Student: The target is archease from Thermodesulfobacteriota.

Target sequence: MNRELYRYNFDSKVPIRDIEESLLLAVLAAESLHGRSLVRLDASFCLDSHKRSCVVDAATEVGRAIARIFTGFLTREFGEEAFQVERVGDGPVIGPELKATGAA

Starting binder: QSAREELLENFERYIEERAAAAAAAVKSGSGSNYGFFKLLASILKSKKSRKRFKRRAEAFIDYLFEEREREREQ

A model of the two together, with the target as the first chain:
Amino acid sequence: MNRELYRYNFDSKVPIRDIEESLLLAVLAAESLHGRSLVRLDASFCLDSHKRSCVVDAATEVGRAIARIFTGFLTREFGEEAFQVERVGDGPVIGPELKATGAA
Amino acid sequence: QSAREELLENFERYIEERAAAAAAAVKSGSGSNYGFFKLLASILKSKKSRKRFKRRAEAFIDYLFEEREREREQ
């Protein structure tokens, strides 16, 4: 399993609605390119408006397309400084299990 | 421009098709945590939200057109 996650964090100056609309457009465009797999599409991203963060699973063709399109459009709309994106090769989502208690 | 307008019209039609599918899925199913349907439902909730989305879709189409031109020149 290829674990490539893209995590976006958005500057407070970017309205959440703008992020939602931009993400939806990127998702629809990716679906148009790679076919209509609603299940795969739904599993490819997660937007958390409270945390002002978005995670995209780039391990699949659909997820890579979403990440590429979303990042490019965000840059055009708001500039590079409006968000941070990082590539994370972590494993499955690990909530409280990540007690890297000796990592400090 | 006519290529831009055609792309926008096709994309708007596609959005309407997906919105209809999302509405049908919500009606027939329970409220599962579908990211795609949740996002679509949030944006289509009101006329104001739909109007904003269509305006952003126009900017998005401009972006896609610019990307295609850049690749062609490359």
């Amino acid at each position: 399993m290829n674990r490539e996650l893209y995590r976006y964090n958005f500057d407070s100056k970017v309205p959440i609605r703008d992020i939602e609309e931009s993400l939806l457009l990127a998702v629809l465009a990716a679906e148009s390119l790679h076919g209509r797999s609603l299940v795969r599409l739904d599993a490819s991203f997660c937007l958390d408006s409270h945390k002002r963060s978005c995670v995209v699973d780039a391990a699949t063709e659909v997820g890579r397309a979403i990440a590429r399109i979303f990042t490019g459009f965000l840059t055009r709309e708001f500039g590079e400084e409006a968000f941070q994106v990082e590539r994370v090769g972590d494993g499955p989502v690990i909530g409280p299990e990540l007690k890297a208690t000796g990592a400090a | 421009q006519s290529a831009r307008e055609e792309l926008l019209e096709n994309f708007e039609r596609y959005i309407e098709e997906r919105a209809a599918a999302a509405a049908a899925a919500v009606k027939s199913g329970s409220g599962s945590n579908y990211g795609f349907f949740k996002l679509l439902a949030s944006i289509l909730k009101s006329k104001k939200s739909r109007k904003r989305f269509k305006r952003r879709a126009e900017a998005f189409i401009d972006y896609l057109f610019e990307e295609r031109e850049r690749e062609r020149e490359q």

The structures and outcomes here are a model's predictions, plausible but untested by experiment.

What does A59W do? Binder A59 only grazes target F73 and R76.

Tutor: It gives a better predicted binder, which becomes the baseline. W59 lies against target I69, G72, F73 and R76, and the pose shifts. The large ring probably covers surface that alanine cannot reach.

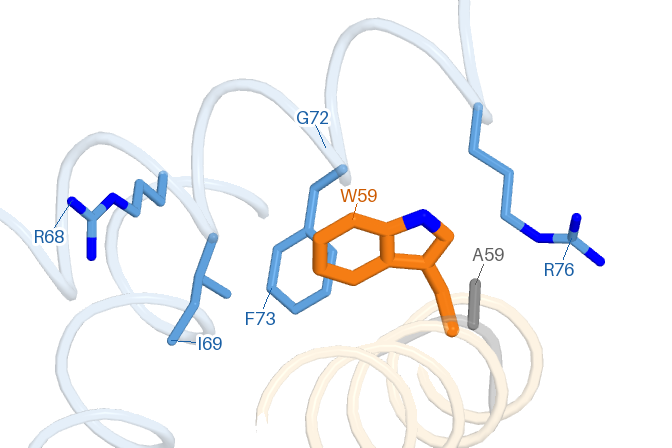
A59W (old binder overlaid on the new pose) near target I69, G72, F73 and R76, with the old side chain gray, the new orange and the target's residues blue. In every panel, a dashed line is a polar contact in that particular model; the text counts only contacts that most of the models share.

Student: And R52Y/Y63W? R52 forms salt bridges with target D18 and E21, while Y63 touches target I69.

Tutor: This mutant is a much poorer predicted binder. W63 still meets I69, but Y52 hardly reaches the two acids. Lost charge pairing is a likely cause, though neither change is tested alone.

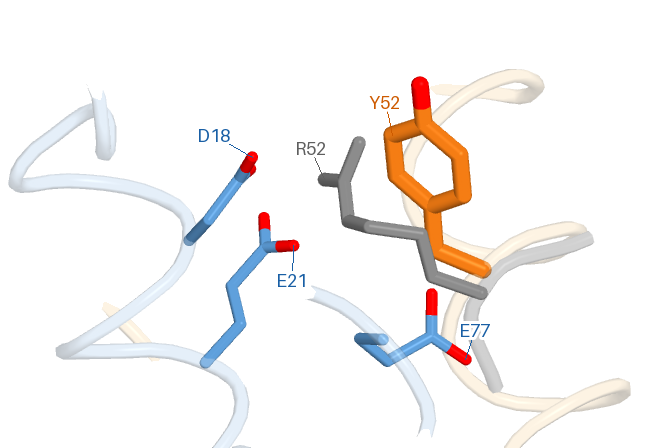
R52Y beside target D18, E21 and E77.

Student: What about R55Y/R56N? R55 pairs with target E77; R56 hydrogen-bonds to target S22 and rests against L25, F73 and E77.

Tutor: Predicted binding is about the same, so the baseline stays. Y55 hydrogen-bonds to target R76 through backbone, and N56 bonds to target E77, perhaps offsetting the lost interactions.

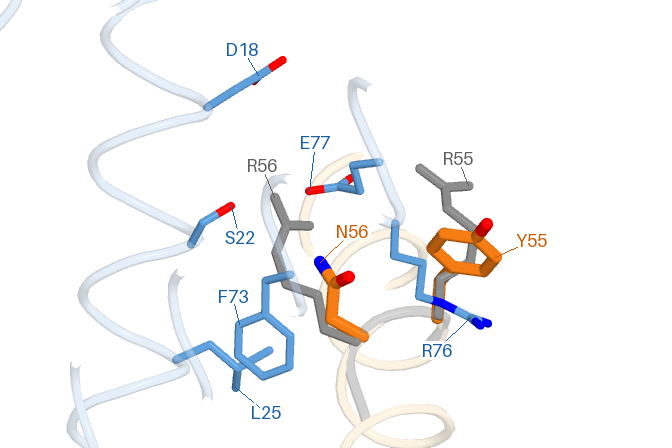
R55Y/R56N among target S22, L25, F73, R76 and E77.

Student: How does F11L/L39P/L40I fare? On the target, F11 touches A29 and S32, L39 touches R17, E20, E21 and L24, and L40 touches L24.

Tutor: It is a far poorer predicted binder, with no reliable pose. Proline may disrupt the binder's second helix, but the other changes could also contribute.

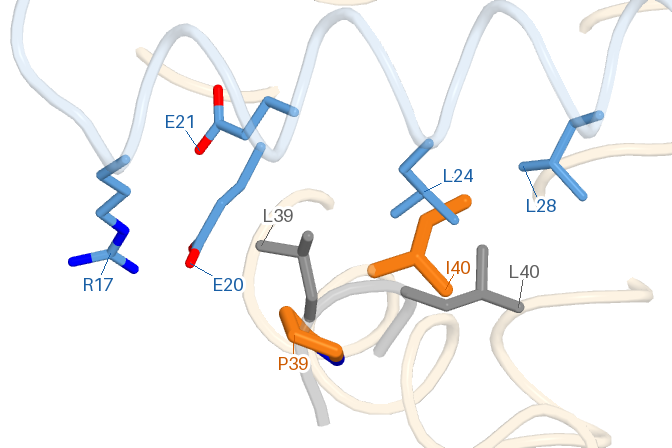
L39P/L40I near target R17, E20, E21 and L24.

Student: And F11M alone, replacing the ring against target A29 and S32?

Tutor: That also makes a much poorer predicted binder, whose placement is uncertain. Methionine is hydrophobic too, so the ring's shape and rigidity may be what matters.

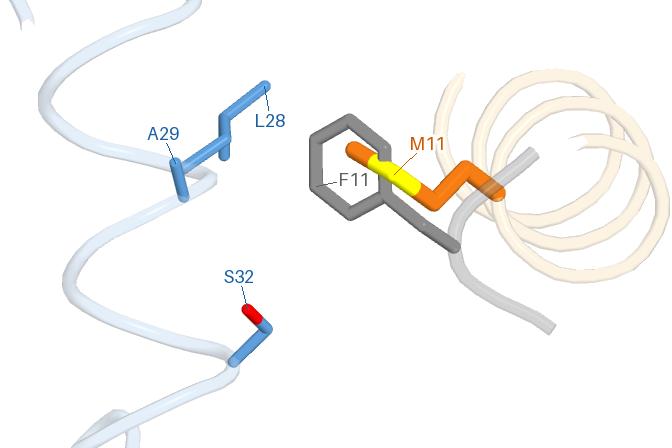
F11M, overlaid on the earlier pose, near target L28, A29 and S32.

Student: What about I15F/L39F/F60Y? I15 contacts target L25 and L28, L39 sits by target R17, E20, E21 and L24, and F60 meets target A29, L33, I69 and F73.

Tutor: The result is a comparable predicted binder, and it is not kept. F15 loses target L25, F39 gains it, and Y60 loses target L33. New binder contacts with target L28 may balance the losses.

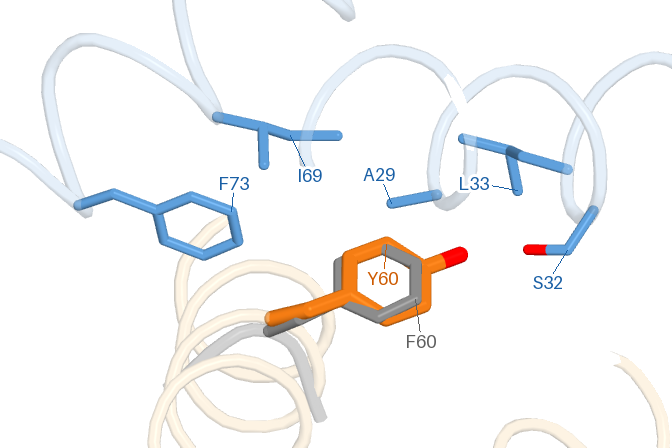
F60Y among target A29, L33, I69 and F73.

Student: And F37N/L39G? F37 touches target A104, and L39 lies along target R17, E20, E21 and L24.

Tutor: This is a better predicted binder and the new baseline. N37 has no lasting contact, and G39 only brushes target E20 and L24. However, binder F36 gains target V27, binder I43 gains L25, and binder L40 moves from L24 to L28. Less bulk may let the second helix settle against this hydrophobic strip.

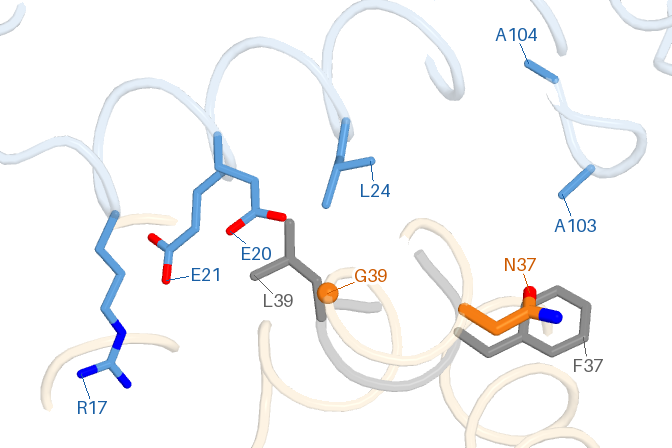
F37N/L39G near target E20, E21, L24 and A104.

Student: What does R56Q do? The arginine still bonds to target S22 and touches L25, F73 and E77.

Tutor: It leaves predicted binding essentially unchanged, and the baseline stands. Glutamine keeps all those contacts, suggesting that the positive charge is dispensable here.

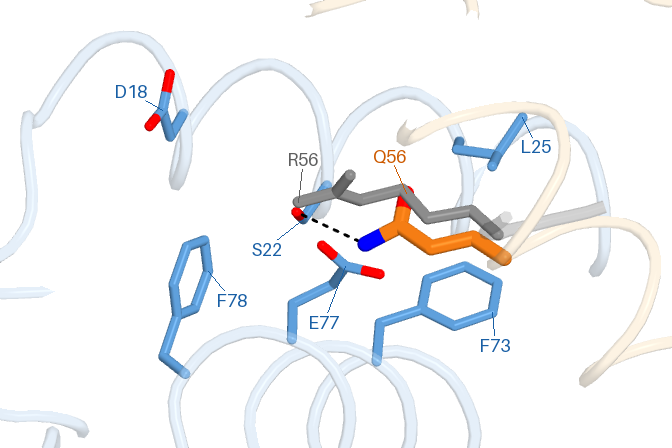
R56Q among target S22, L25, F73 and E77.

Student: And Y14H? Y14 leans on target E31 and hydrogen-bonds to it.

Tutor: The mutant is a poorer predicted binder. H14 keeps the bond and adds target L28, so the contacts do not explain the decline.

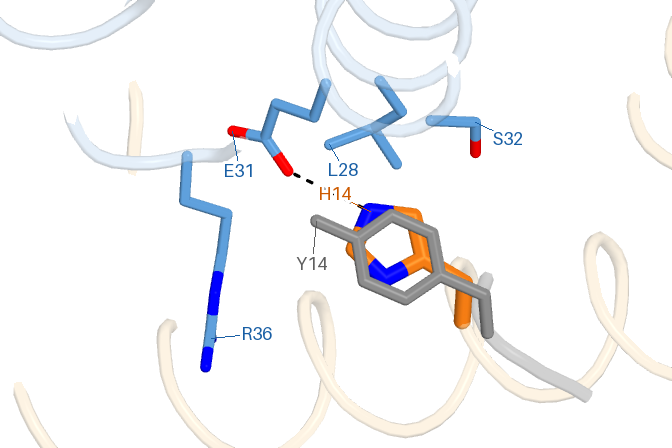
Y14H beside target L28 and E31.

Student: How about F11D/R52W/F53R? F11 touches target A29, R52 pairs with target D18 and E21, and F53 meets target L25.

Tutor: A much poorer predicted binder results. D11 has no stable contact, W52 trades its salt bridges for packing against target D18, E77 and F78, and R53 brings a charge beside hydrophobic L25. Any of these could be costly.

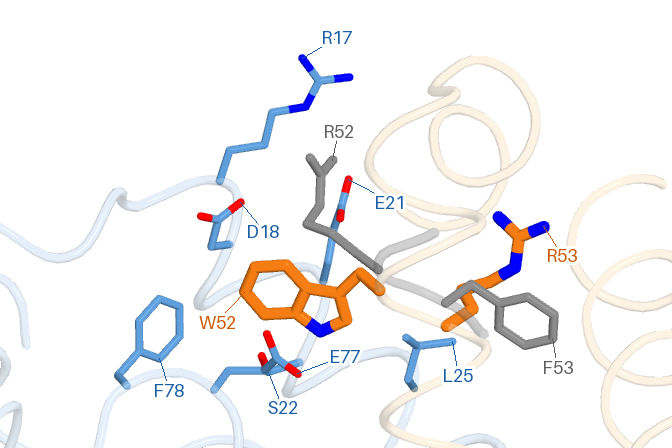
R52W/F53R near target D18, E21, L25, E77 and F78.

Student: And F60I, at the ring that meets target A29, L33, I69 and F73?

Tutor: That single change gives a far poorer predicted binder. I60 retains target I69 and F73 and gains L25, but loses A29 and L33. The shorter, branched side chain apparently cannot span the two target helices as the ring does.

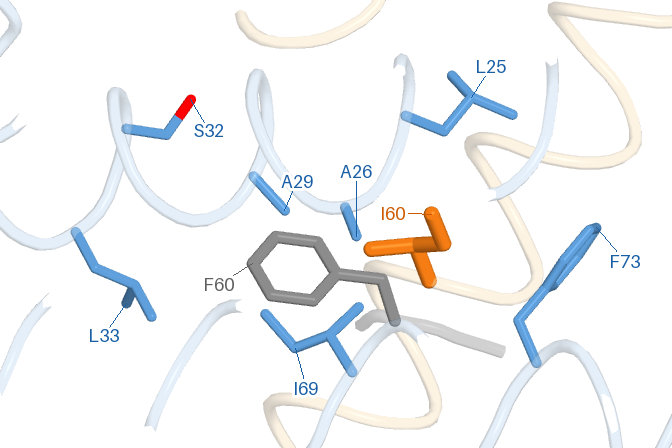
F60I among target L25, A29, L33, I69 and F73.

Student: What about R18N/F53L/R55K? R18 pairs with target E31 and touches L28 and R36, F53 rests on target L25, and R55 pairs with target E77.

Tutor: Together they make a much poorer predicted binder. N18 keeps only target L28, L53 scarcely reaches L25, and K55 has no steady partner. Losing both salt bridges and some packing probably adds up.

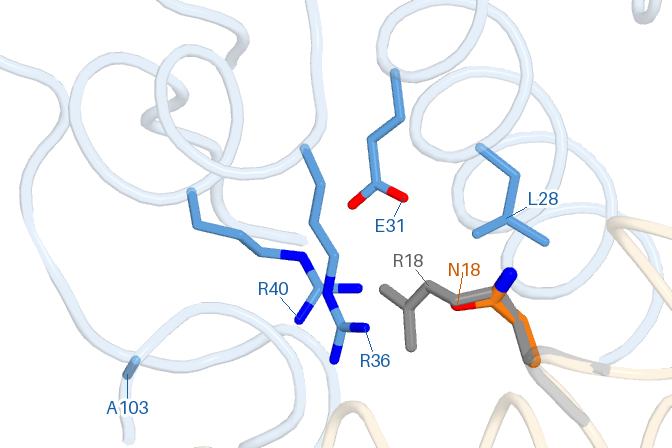
R18N near target L28, E31 and R36.

Student: And I15L/F36H/N37G? I15 touches target L25 and L28, F36 touches target L24, V27 and F45, and N37 has no regular contact.

Tutor: It is a far poorer predicted binder, and no dependable pose emerges. Polar histidine may suit that hydrophobic patch badly, and glycine may loosen the helix, but the three effects cannot be separated.

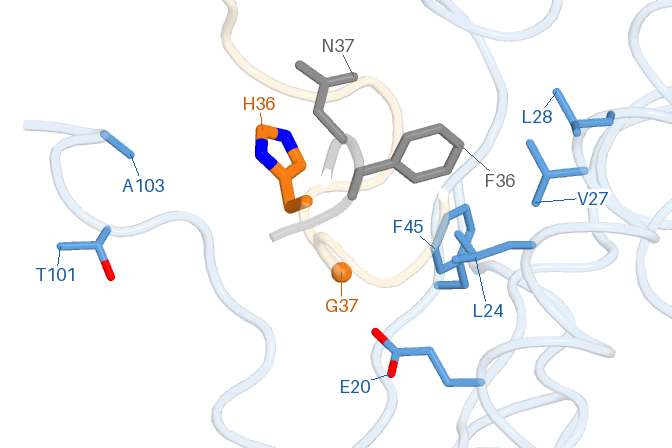
F36H/N37G near target L24, V27 and F45.

Student: What does N33R/L40F do? N33, in a loop, has no steady contact, while L40 touches target L28.

Tutor: This mutant is a much poorer predicted binder. R33 finds no partner and F40 adds target L24, but binder F36 loses V27 and binder I43 loses L25. The bulkier ring may push its neighbours off the target.

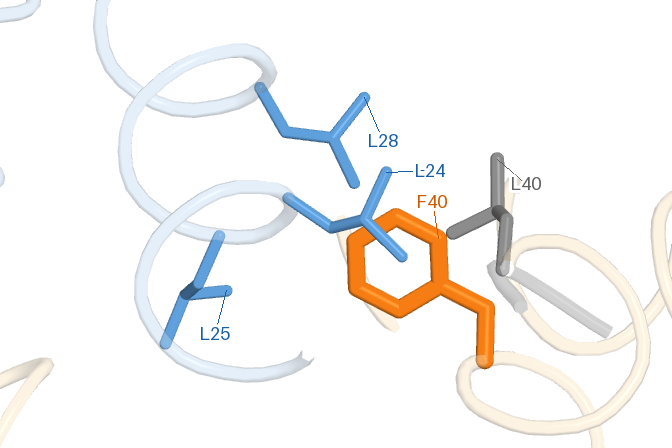
L40F beside target L24, L25 and L28.

Student: And L40F/R55Y/L64I? The original residues meet target L28, E77 and L33, respectively.

Tutor: These yield a poorer predicted binder. I64 keeps its contact, and Y55 lies against target R76 and E77 without a salt bridge. F40 again adds target L24 as binder F36 loses V27, which hints at crowding without isolating it.

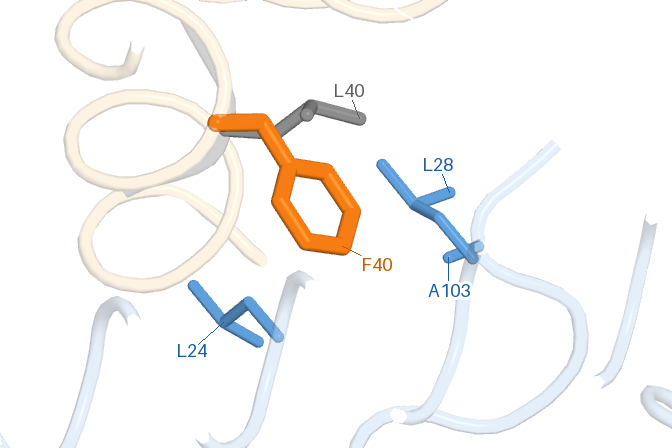
L40F near target L24, L28 and A103.

Student: How about I43L/R56A/E73R? I43 touches target L25, R56 contacts target S22, L25, F73 and E77, and binder E73 has no lasting contact.

Tutor: The mutant is a better predicted binder and becomes the baseline. L43 reaches target E21 as well as L25, A56 keeps only target F73, and binder R73 has no steady partner. Binder K48 gains a salt bridge to target D18, while binder F11 and Y14 gain L28. The helices may fit more closely, though no single change can take the credit.

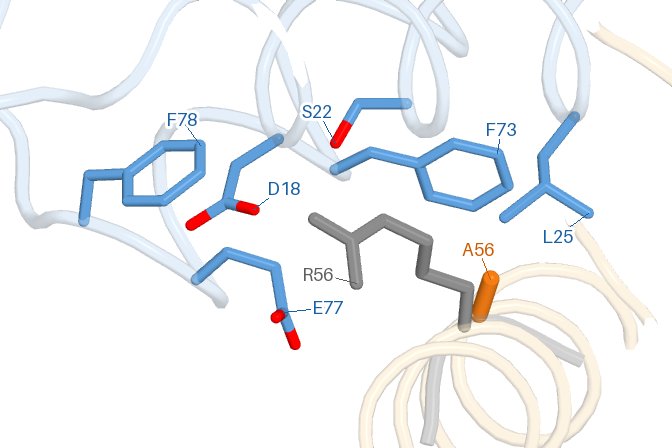
R56A among target S22, L25, F73 and E77.

Student: What does Y14H do on this baseline, where Y14 touches target L28 and bonds to E31?

Tutor: Here it gives a similar predicted binder and is not adopted. H14 preserves both interactions. Since the same change was harmful earlier, its effect seems to depend on the surrounding design.

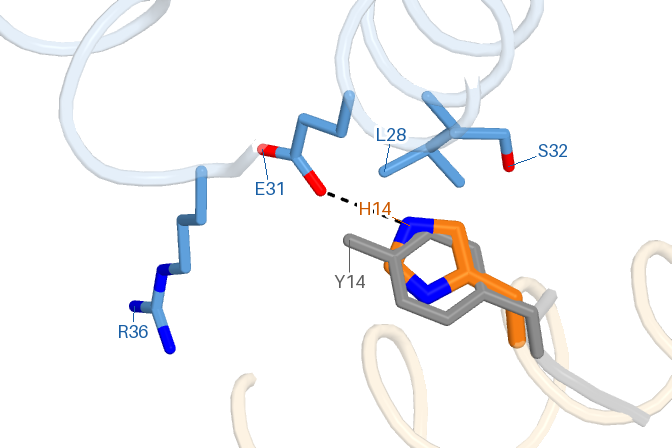
Y14H near target L28, E31 and S32.

Student: And F11L/I15V/G39D? F11 meets target L28, A29 and S32, I15 meets target L25 and L28, and G39 grazes target E20 and L24.

Tutor: That is a much poorer predicted binder. L11 only brushes target S32, V15 loses L25, and D39 sits against the like charge of target E20. Thinner packing and repulsion probably both contribute.

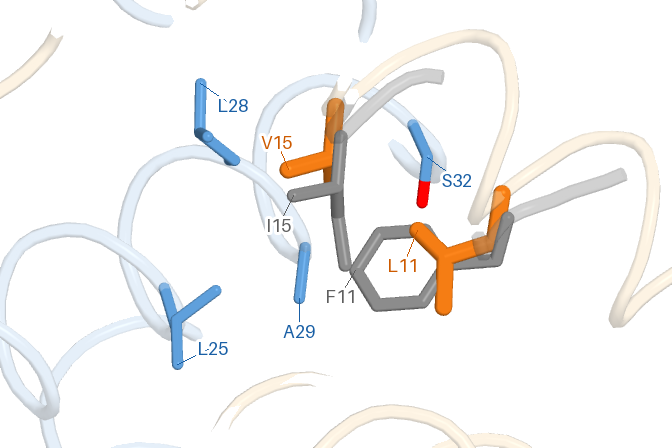
F11L/I15V beside target L25, L28, A29 and S32.

Student: Which design is best overall?

Tutor: The one carrying F37N/L39G/I43L/R56A/A59W/E73R. It is a far better predicted binder than the start, with a confidently modelled interface.

Final binder: QSAREELLENFERYIEERAAAAAAAVKSGSGSNYGFNKGLASLLKSKKSRKRFKRAAEWFIDYLFEERERERRQ

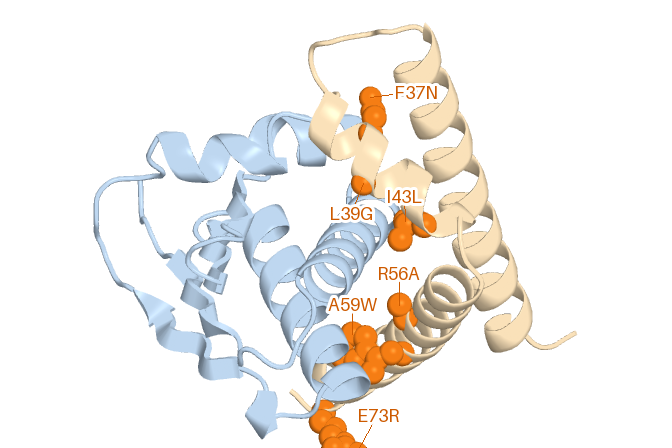
The final complex, with the target pale blue, the binder pale orange and side chains that differ from the start as orange spheres.

Student: What does this target want from a binder?

Tutor: The predictions favor aromatic rings over its hydrophobic helical face. Binder F11 covers target L28, A29 and S32, and binder F36 covers L24, V27 and F45. Binder W59 and F60 share target I69 and F73, with F60 also reaching A29 and L33. Binder I15, L40, L43 and F53 supply hydrophobic packing around target L25 and L28.

Around that core, they favor positive side chains facing the target's acids: binder R18 with E31, K48 with D18, R52 with D18, E21 and E77, and R55 with E77, although R55 appears replaceable. Small residues fit at binder positions 39 and 56, though both arrived alongside other changes.

The predictions argue most directly against removing the rings at binder positions 11 and 60. Combined changes also caution against proline or aspartate at 39, phenylalanine at 40, histidine at 36, and giving up the salt bridges at 18 and 52.